# Fitting a nanobody to a helical face of an ECF sigma factor

How can a binder cover an oily patch while also satisfying the charges beside it? The target is an ECF-subfamily RNA polymerase sigma-70 factor from Bacteroidota, and its helices set aromatic side chains next to charged ones. Burying the rings is generally favorable, but burying a charge without a partner is costly.

Target sequence: MSTNQIKNLSEDELLEGLLNGDTYAFDYIFHKFYGALCLFATRLTSDKFTAEEIVQDIFCKLWSKRTDFHSLNSIKAFLYISTRNASMNALKKQSRKMKHDLEFAFFTDGFEEPFINEIIYIEALREISAEVNALPEQCGKIIKMIFEDGLQPKEIADKLDIAISTVYNQKMRGLSILRKRLSDRGFAVLTSLILSIYFK

Starting nanobody: QVQLVESGGGLVQAEGSLRLSCLVSGDVSSLPFMGWYRQAPGKQREFVARIIGKSYTRYADSVRGRFTISKDNSKKTLYLQMGSLQPEDTAVYYCRLIDKDDYWGQGTQVTVSS

All structures and binding effects described here are predicted by computation, and none is measured in a laboratory. Numbering runs sequentially along each chain, without an antibody scheme. Mutations are always in the binder, and each candidate is compared with its parent, the best design so far.

## 1. Position 33

Binder F33, in CDR1, rests against target F26, F59, C60 and W63. What does F to L at position 33 do?

The candidate ranks worse and cannot be placed reliably on the target. Leucine may fill this aromatic patch less well in the starting arrangement. The parent stays.

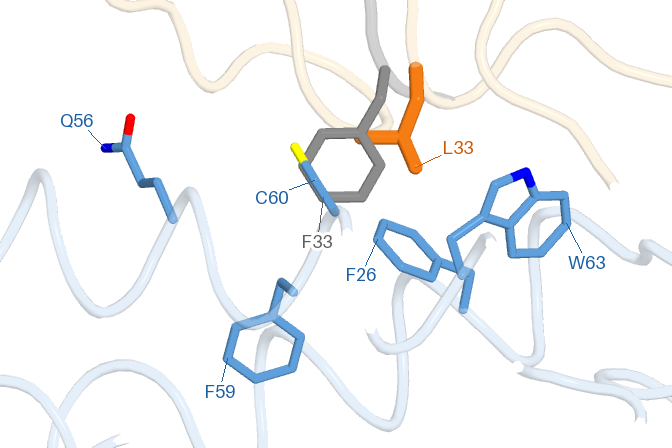
F to L at position 33 near target F26, F59, C60 and W63, with the old side chain gray, the new one orange and target residues blue. Dashes in these pictures mark polar contacts in a single prediction; only those that persist from model to model count as bonds in the text.

## 2. Positions 33, 53 and 98

Binder F33 meets target F26, F59, C60 and W63, binder G53 grazes target F26 and D27, and binder I98 touches target C60. How do F to Y at position 33, G to D at position 53 and I to L at position 98 fare?

Predicted binding is far weaker, with no dependable pose, so the parent remains. An aspartate near target D27 could be repelled, although any of the mutations may contribute.

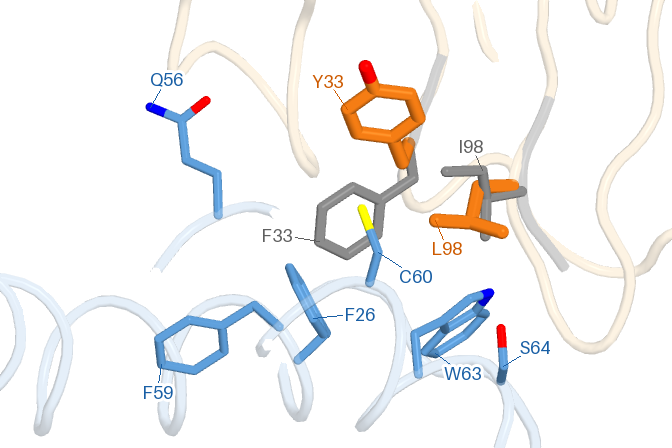
F to Y at position 33 and I to L at position 98, overlaid on the parent's pose near target F26, C60 and W63.

## 3. Position 52

In CDR2, binder I52 lies against target F26, F30 and Q56. What follows from I to L at position 52?

This candidate is inferior by the score and is dropped. Its placement is uncertain, but since the two residues are isomers, branching probably matters more than size here.

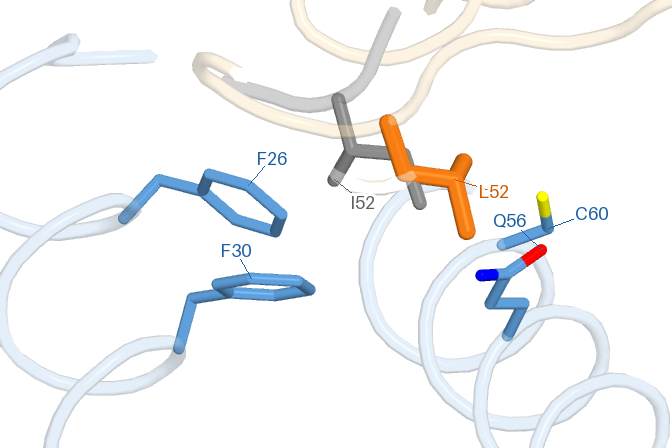
I to L at position 52 beside target F26, F30, Q56 and C60.

## 4. Positions 30, 58 and 99

Binder S30 hydrogen-bonds to the backbone of target G21. Binder R58 touches target F49 and forms salt bridges with E52 and E53, while binder D99 hydrogen-bonds to target W63 and S64 and pairs with R66. What comes of S to L at position 30, R to K at position 58 and D to Q at position 99?

Computed binding goes down sharply, and no trustworthy pose emerges. Removing a hydroxyl and a negative charge may undo polar anchors, though the effects cannot be separated. The parent stands.

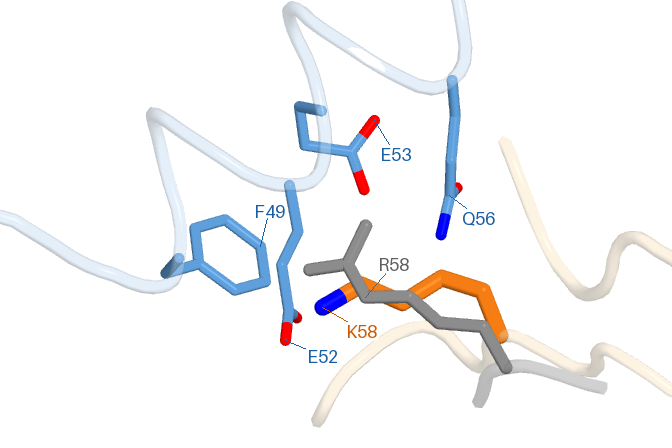
R to K at position 58 near target F49, E52, E53 and Q56.

## 5. Positions 33, 53 and 58

Binder F33 covers target F26, F59, C60 and W63, binder G53 scarcely reaches target F26 and D27, and binder R58 engages target F49, E52 and E53. How do F to L at position 33, G to L at position 53 and R to K at position 58 fare?

The modelled interface improves greatly, and this candidate becomes the parent. Binder L53 lies across target F26, D27 and F30, while binder L33 keeps only target C60 and W63. Binder K58 touches target E53 and forms a salt bridge with D57.

Other contacts move too. Binder R50 switches its salt bridge from target E53 to D57, binder S30 moves its hydrogen bond to target T23, binder I52 reaches target C60, and binder K54 loses its backbone bond to target D27. New nonpolar bulk at position 53 plausibly supports a shifted fit, but no mutation can take sole credit. Notably, the set includes one that ranks worse alone.

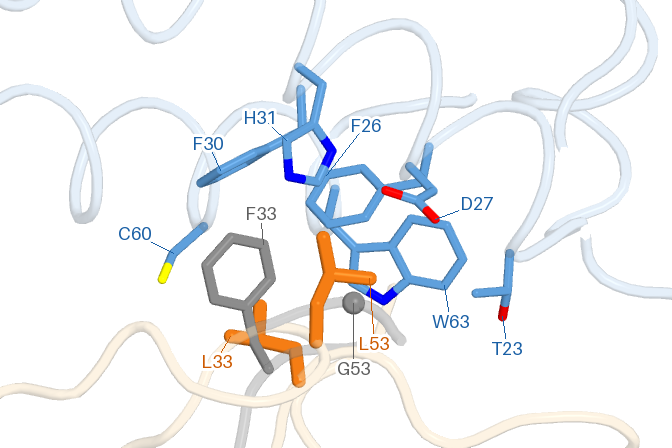
F to L at position 33 and G to L at position 53 among target F26, D27, F30, C60 and W63.

## 6. Position 99

In this parent, binder D99 of CDR3 forms a salt bridge with target R66. What does D to Y at position 99 do?

It ranks far worse and is discarded. Binder Y99 bonds to target R66 through backbone, and binder I98 gains contact with target W63. Apparently neither makes up for the lost charge pair.

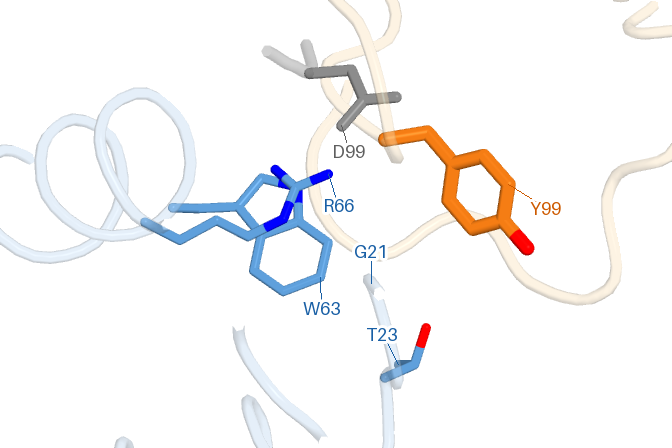
D to Y at position 99 near target W63 and R66.

## 7. Position 52

Binder I52 now touches target F26, F30, Q56 and C60. How does I to L at position 52 fare in this parent?

Predicted binding is stronger, and the mutation is carried forward. Leucine touches the same residues, so the contacts alone do not explain the gain. Because this mutation hurts in candidate 3, its shape probably suits the site only after the interface shifts.

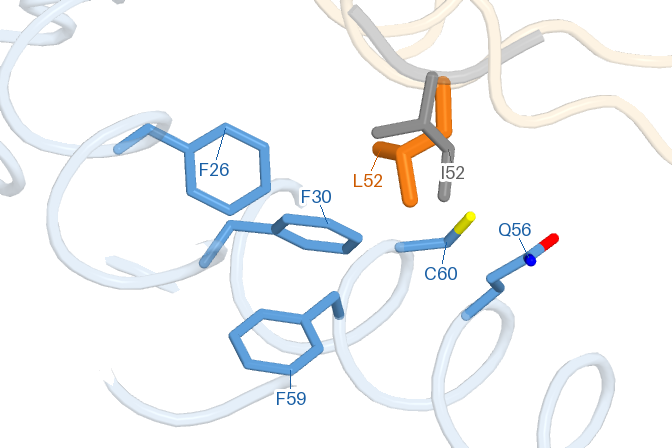
I to L at position 52 among target F26, F30, Q56, F59 and C60.

## 8. Position 99

Binder D99 still pairs with target R66. What follows from D to I at position 99?

The modelled interface deteriorates badly, so aspartate stays. A backbone hydrogen bond to target R66 replaces the salt bridge, binder I98 gains target W63, and binder P32 loses target F26. As with tyrosine, the missing negative charge is the likely cause.

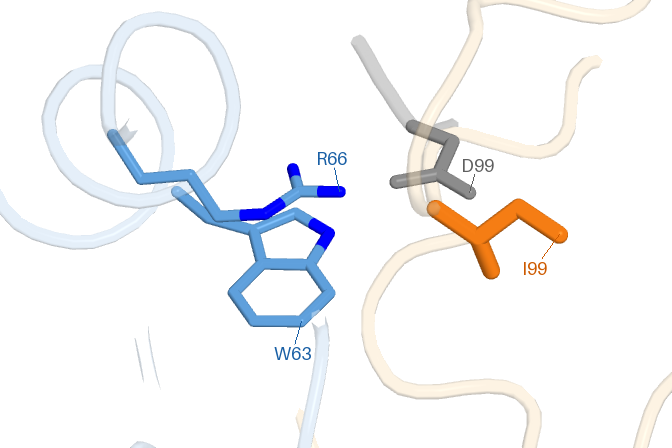
D to I at position 99 beside target W63 and R66.

## 9. Position 30

Binder S30 touches target T23 and hydrogen-bonds to it. What is the effect of S to E at position 30?

Computed binding is about the same, and the parent is retained. Glutamate keeps the contact without the hydrogen bond, suggesting that this bond contributes little.

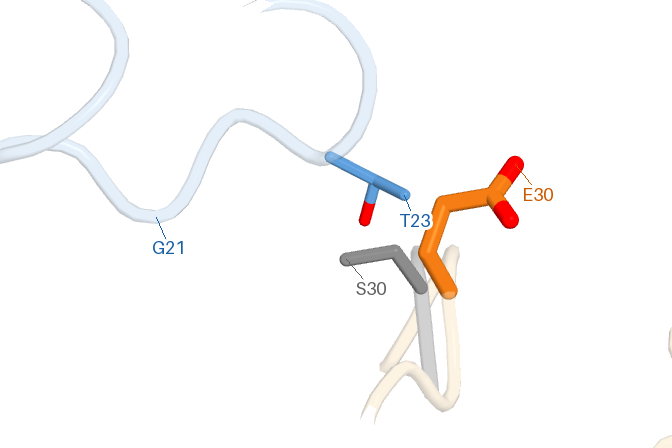
S to E at position 30 near target G21 and T23.

## 10. Position 33

Binder L33 sits against target C60 and W63. What comes of L to V at position 33?

The candidate is superior by the score and becomes the parent. Valine keeps both contacts, and binder K100 now settles against target R66 and T67. A shorter side chain may let CDR3 approach more closely.

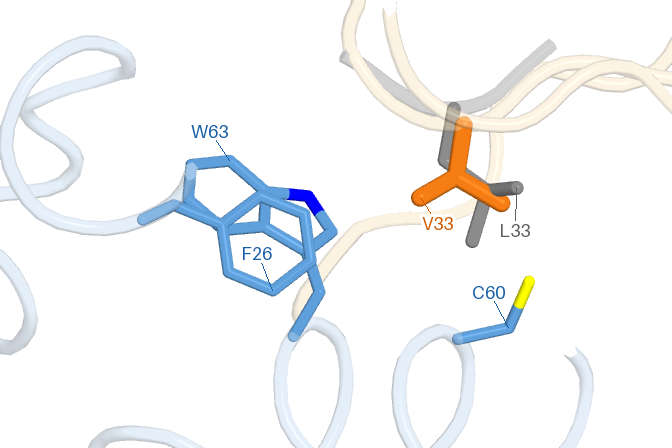
L to V at position 33 beside target F26, C60 and W63.

## 11. Positions 50, 53 and 99

Binder R50 hydrogen-bonds to target Q56, touches C60 and pairs with D57. Binder L53 covers target F26, D27 and F30, and binder D99 pairs with target R66. How do R to K at position 50, L to M at position 53 and D to M at position 99 fare?

The candidate ranks far worse, lacks a reliable pose and is set aside. Losing the aspartate could be enough, judging by candidates 6 and 8, so the other mutations remain hard to assess.

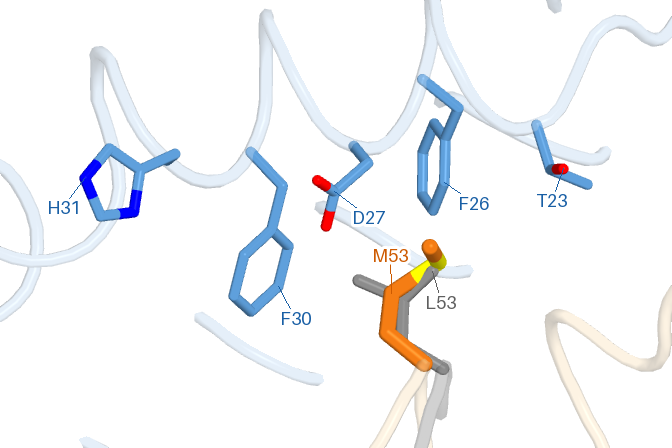
L to M at position 53 near target F26, D27 and F30.

## 12. Position 56

Binder Y56 leans on target F30, Y34 and Q56 and hydrogen-bonds to target H31. What does Y to F at position 56 do?

Predicted binding is essentially unchanged, and tyrosine stays. Phenylalanine loses the hydrogen bond but preserves the packing, so the ring seems to matter more than its hydroxyl.

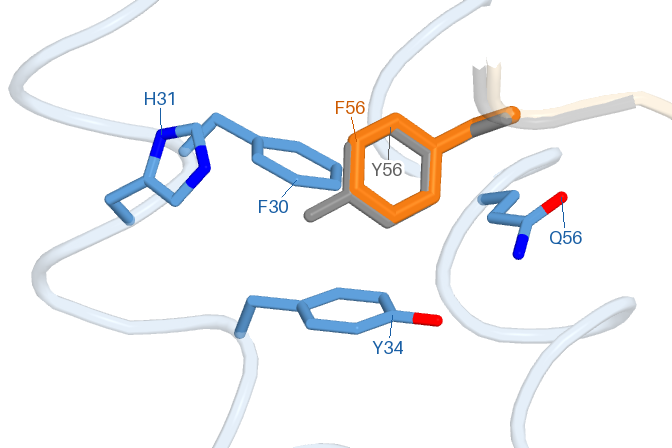
Y to F at position 56 among target F30, H31, Y34 and Q56.

## 13. Position 58

Binder K58 lies along target E53 and D57, forming a salt bridge with the latter. What follows from K to H at position 58?

Computed binding goes down, and lysine is kept. Histidine touches both residues but offers target D57 a hydrogen bond in place of the salt bridge, while binder K100 loses target R66. A mostly neutral ring probably complements this acidic patch less well.

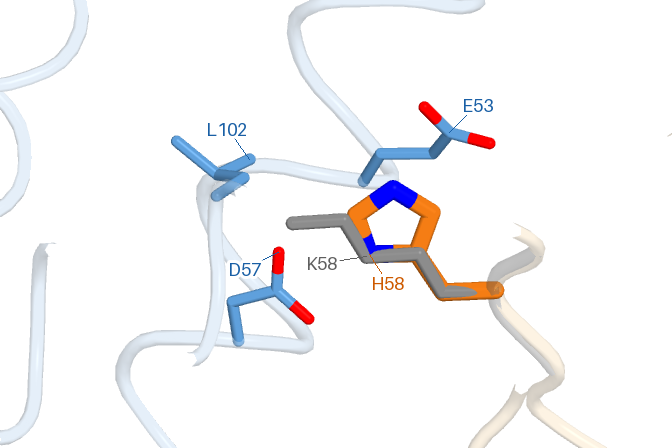
K to H at position 58 near target E53, D57 and L102, with the parent overlaid on the candidate's pose.

## 14. Position 57

Binder T57 only brushes target Q56. What is the effect of T to N at position 57?

The two designs rank about equally, so the parent remains. Asparagine is just as peripheral, which probably explains the indifference.

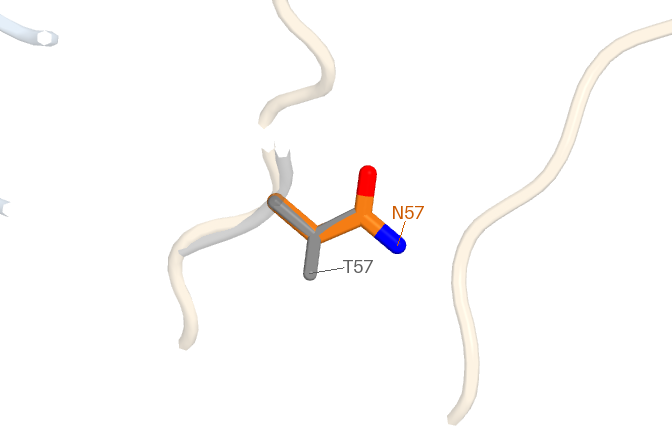
T to N at position 57, with no target residue near enough to draw.

## 15. Positions 50, 58 and 99

Binder R50 and K58 both pair with target D57, the former also meeting target Q56 and C60 and the latter target E53. Binder D99 pairs with target R66. What comes of R to T at position 50, K to L at position 58 and D to N at position 99?

By the score, this candidate is far inferior, and it is dropped. No convincing pose is found. Each mutation removes a charge used in a salt bridge, a plausible explanation that leaves their individual shares unknown.

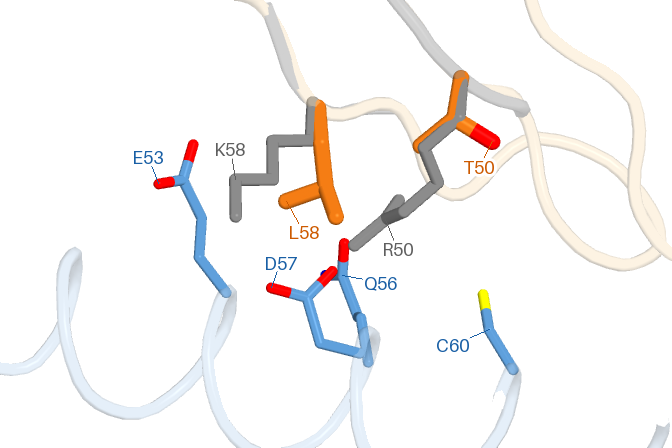
R to T at position 50 and K to L at position 58, overlaid on the parent's pose near target E53, Q56, D57 and C60.

## 16. Positions 53, 56 and 99

Binder L53 contacts target F26, D27 and F30, binder Y56 meets target F30, H31, Y34 and Q56, and binder D99 pairs with target R66. How do L to K at position 53, Y to H at position 56 and D to Y at position 99 fare?

Predicted binding is much weaker, the placement is unresolved, and the parent stands. Tyrosine at position 99 is already damaging alone in an earlier parent, and more polar residues against the aromatic patch may add to the cost.

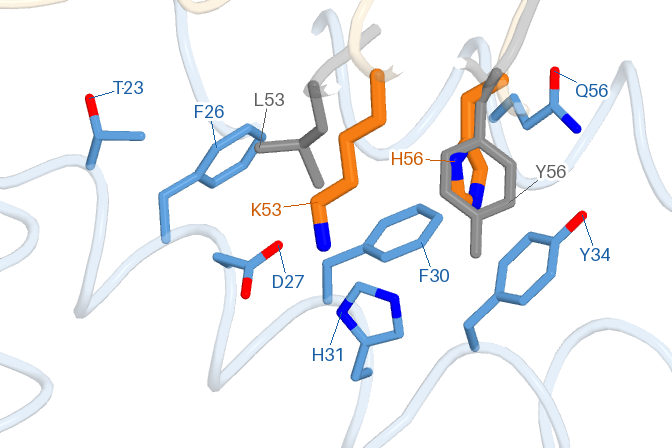
Y to H at position 56 and L to K at position 53, overlaid on the parent's pose near target F26, D27, F30 and Y34.

## 17. Positions 30, 56 and 99

Binder S30 hydrogen-bonds to target T23, binder Y56 engages target F30, H31, Y34 and Q56, and binder D99 pairs with target R66. What follows from S to Q at position 30, Y to M at position 56 and D to V at position 99?

Computed binding goes down steeply, and the parent is kept. Binder Q30 preserves the bond to target T23, but binder M56 loses target H31 and Y34. Binder V99 merely skims target W63, S64 and R66, and binder K100 also loses its packing against that arginine. The broken salt bridge is again a likely contributor, perhaps alongside the missing ring.

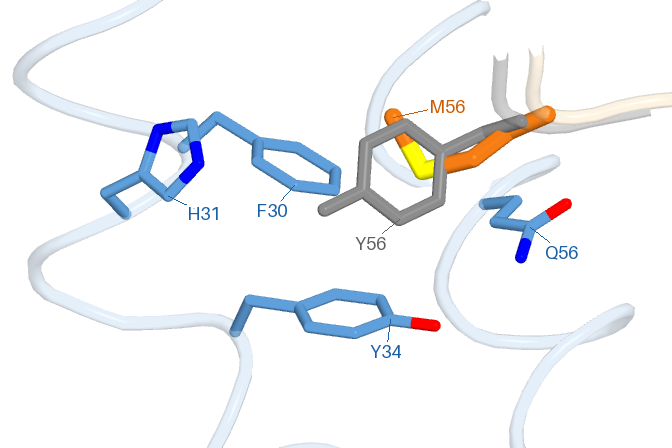
Y to M at position 56 beside target F30, H31, Y34 and Q56.

## What this target wants from a binder

The best design overall is candidate 10, which ranks far better than the start. It carries F to V at position 33, I to L at position 52, G to L at position 53 and R to K at position 58.

Final sequence: QVQLVESGGGLVQAEGSLRLSCLVSGDVSSLPVMGWYRQAPGKQREFVARILLKSYTKYADSVRGRFTISKDNSKKTLYLQMGSLQPEDTAVYYCRLIDKDDYWGQGTQVTVSS

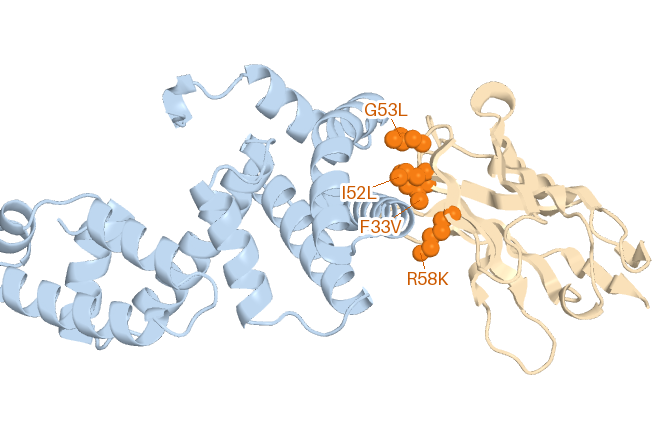
The final complex, with the target pale blue, the binder pale orange and side chains that differ from the start as orange spheres.

The predictions favor a nonpolar center with carefully matched shapes. Binder L52 and L53 cover target F26 and F30, binder P32 meets target F26 and W63, and the compact binder V33 fits against target C60 and W63. Either tyrosine or phenylalanine at position 56 serves against target F30 and Y34. Preferences here can depend on neighboring residues, as the reversal at position 52 shows.

Around that center, they favor complementary charges: binder R50 and K58 facing target D57, and especially binder D99 facing target R66. The model also pairs binder framework R64 with target E53, bonds binder I98 through backbone to target W63, and rests binder K100 on target R66 and T67, though no candidate isolates these positions.

Positions 30 and 57 tolerate the single mutations tried. The predictions argue against removing the positive charge at position 58 and, most consistently, against replacing the aspartate at position 99 with an uncharged residue.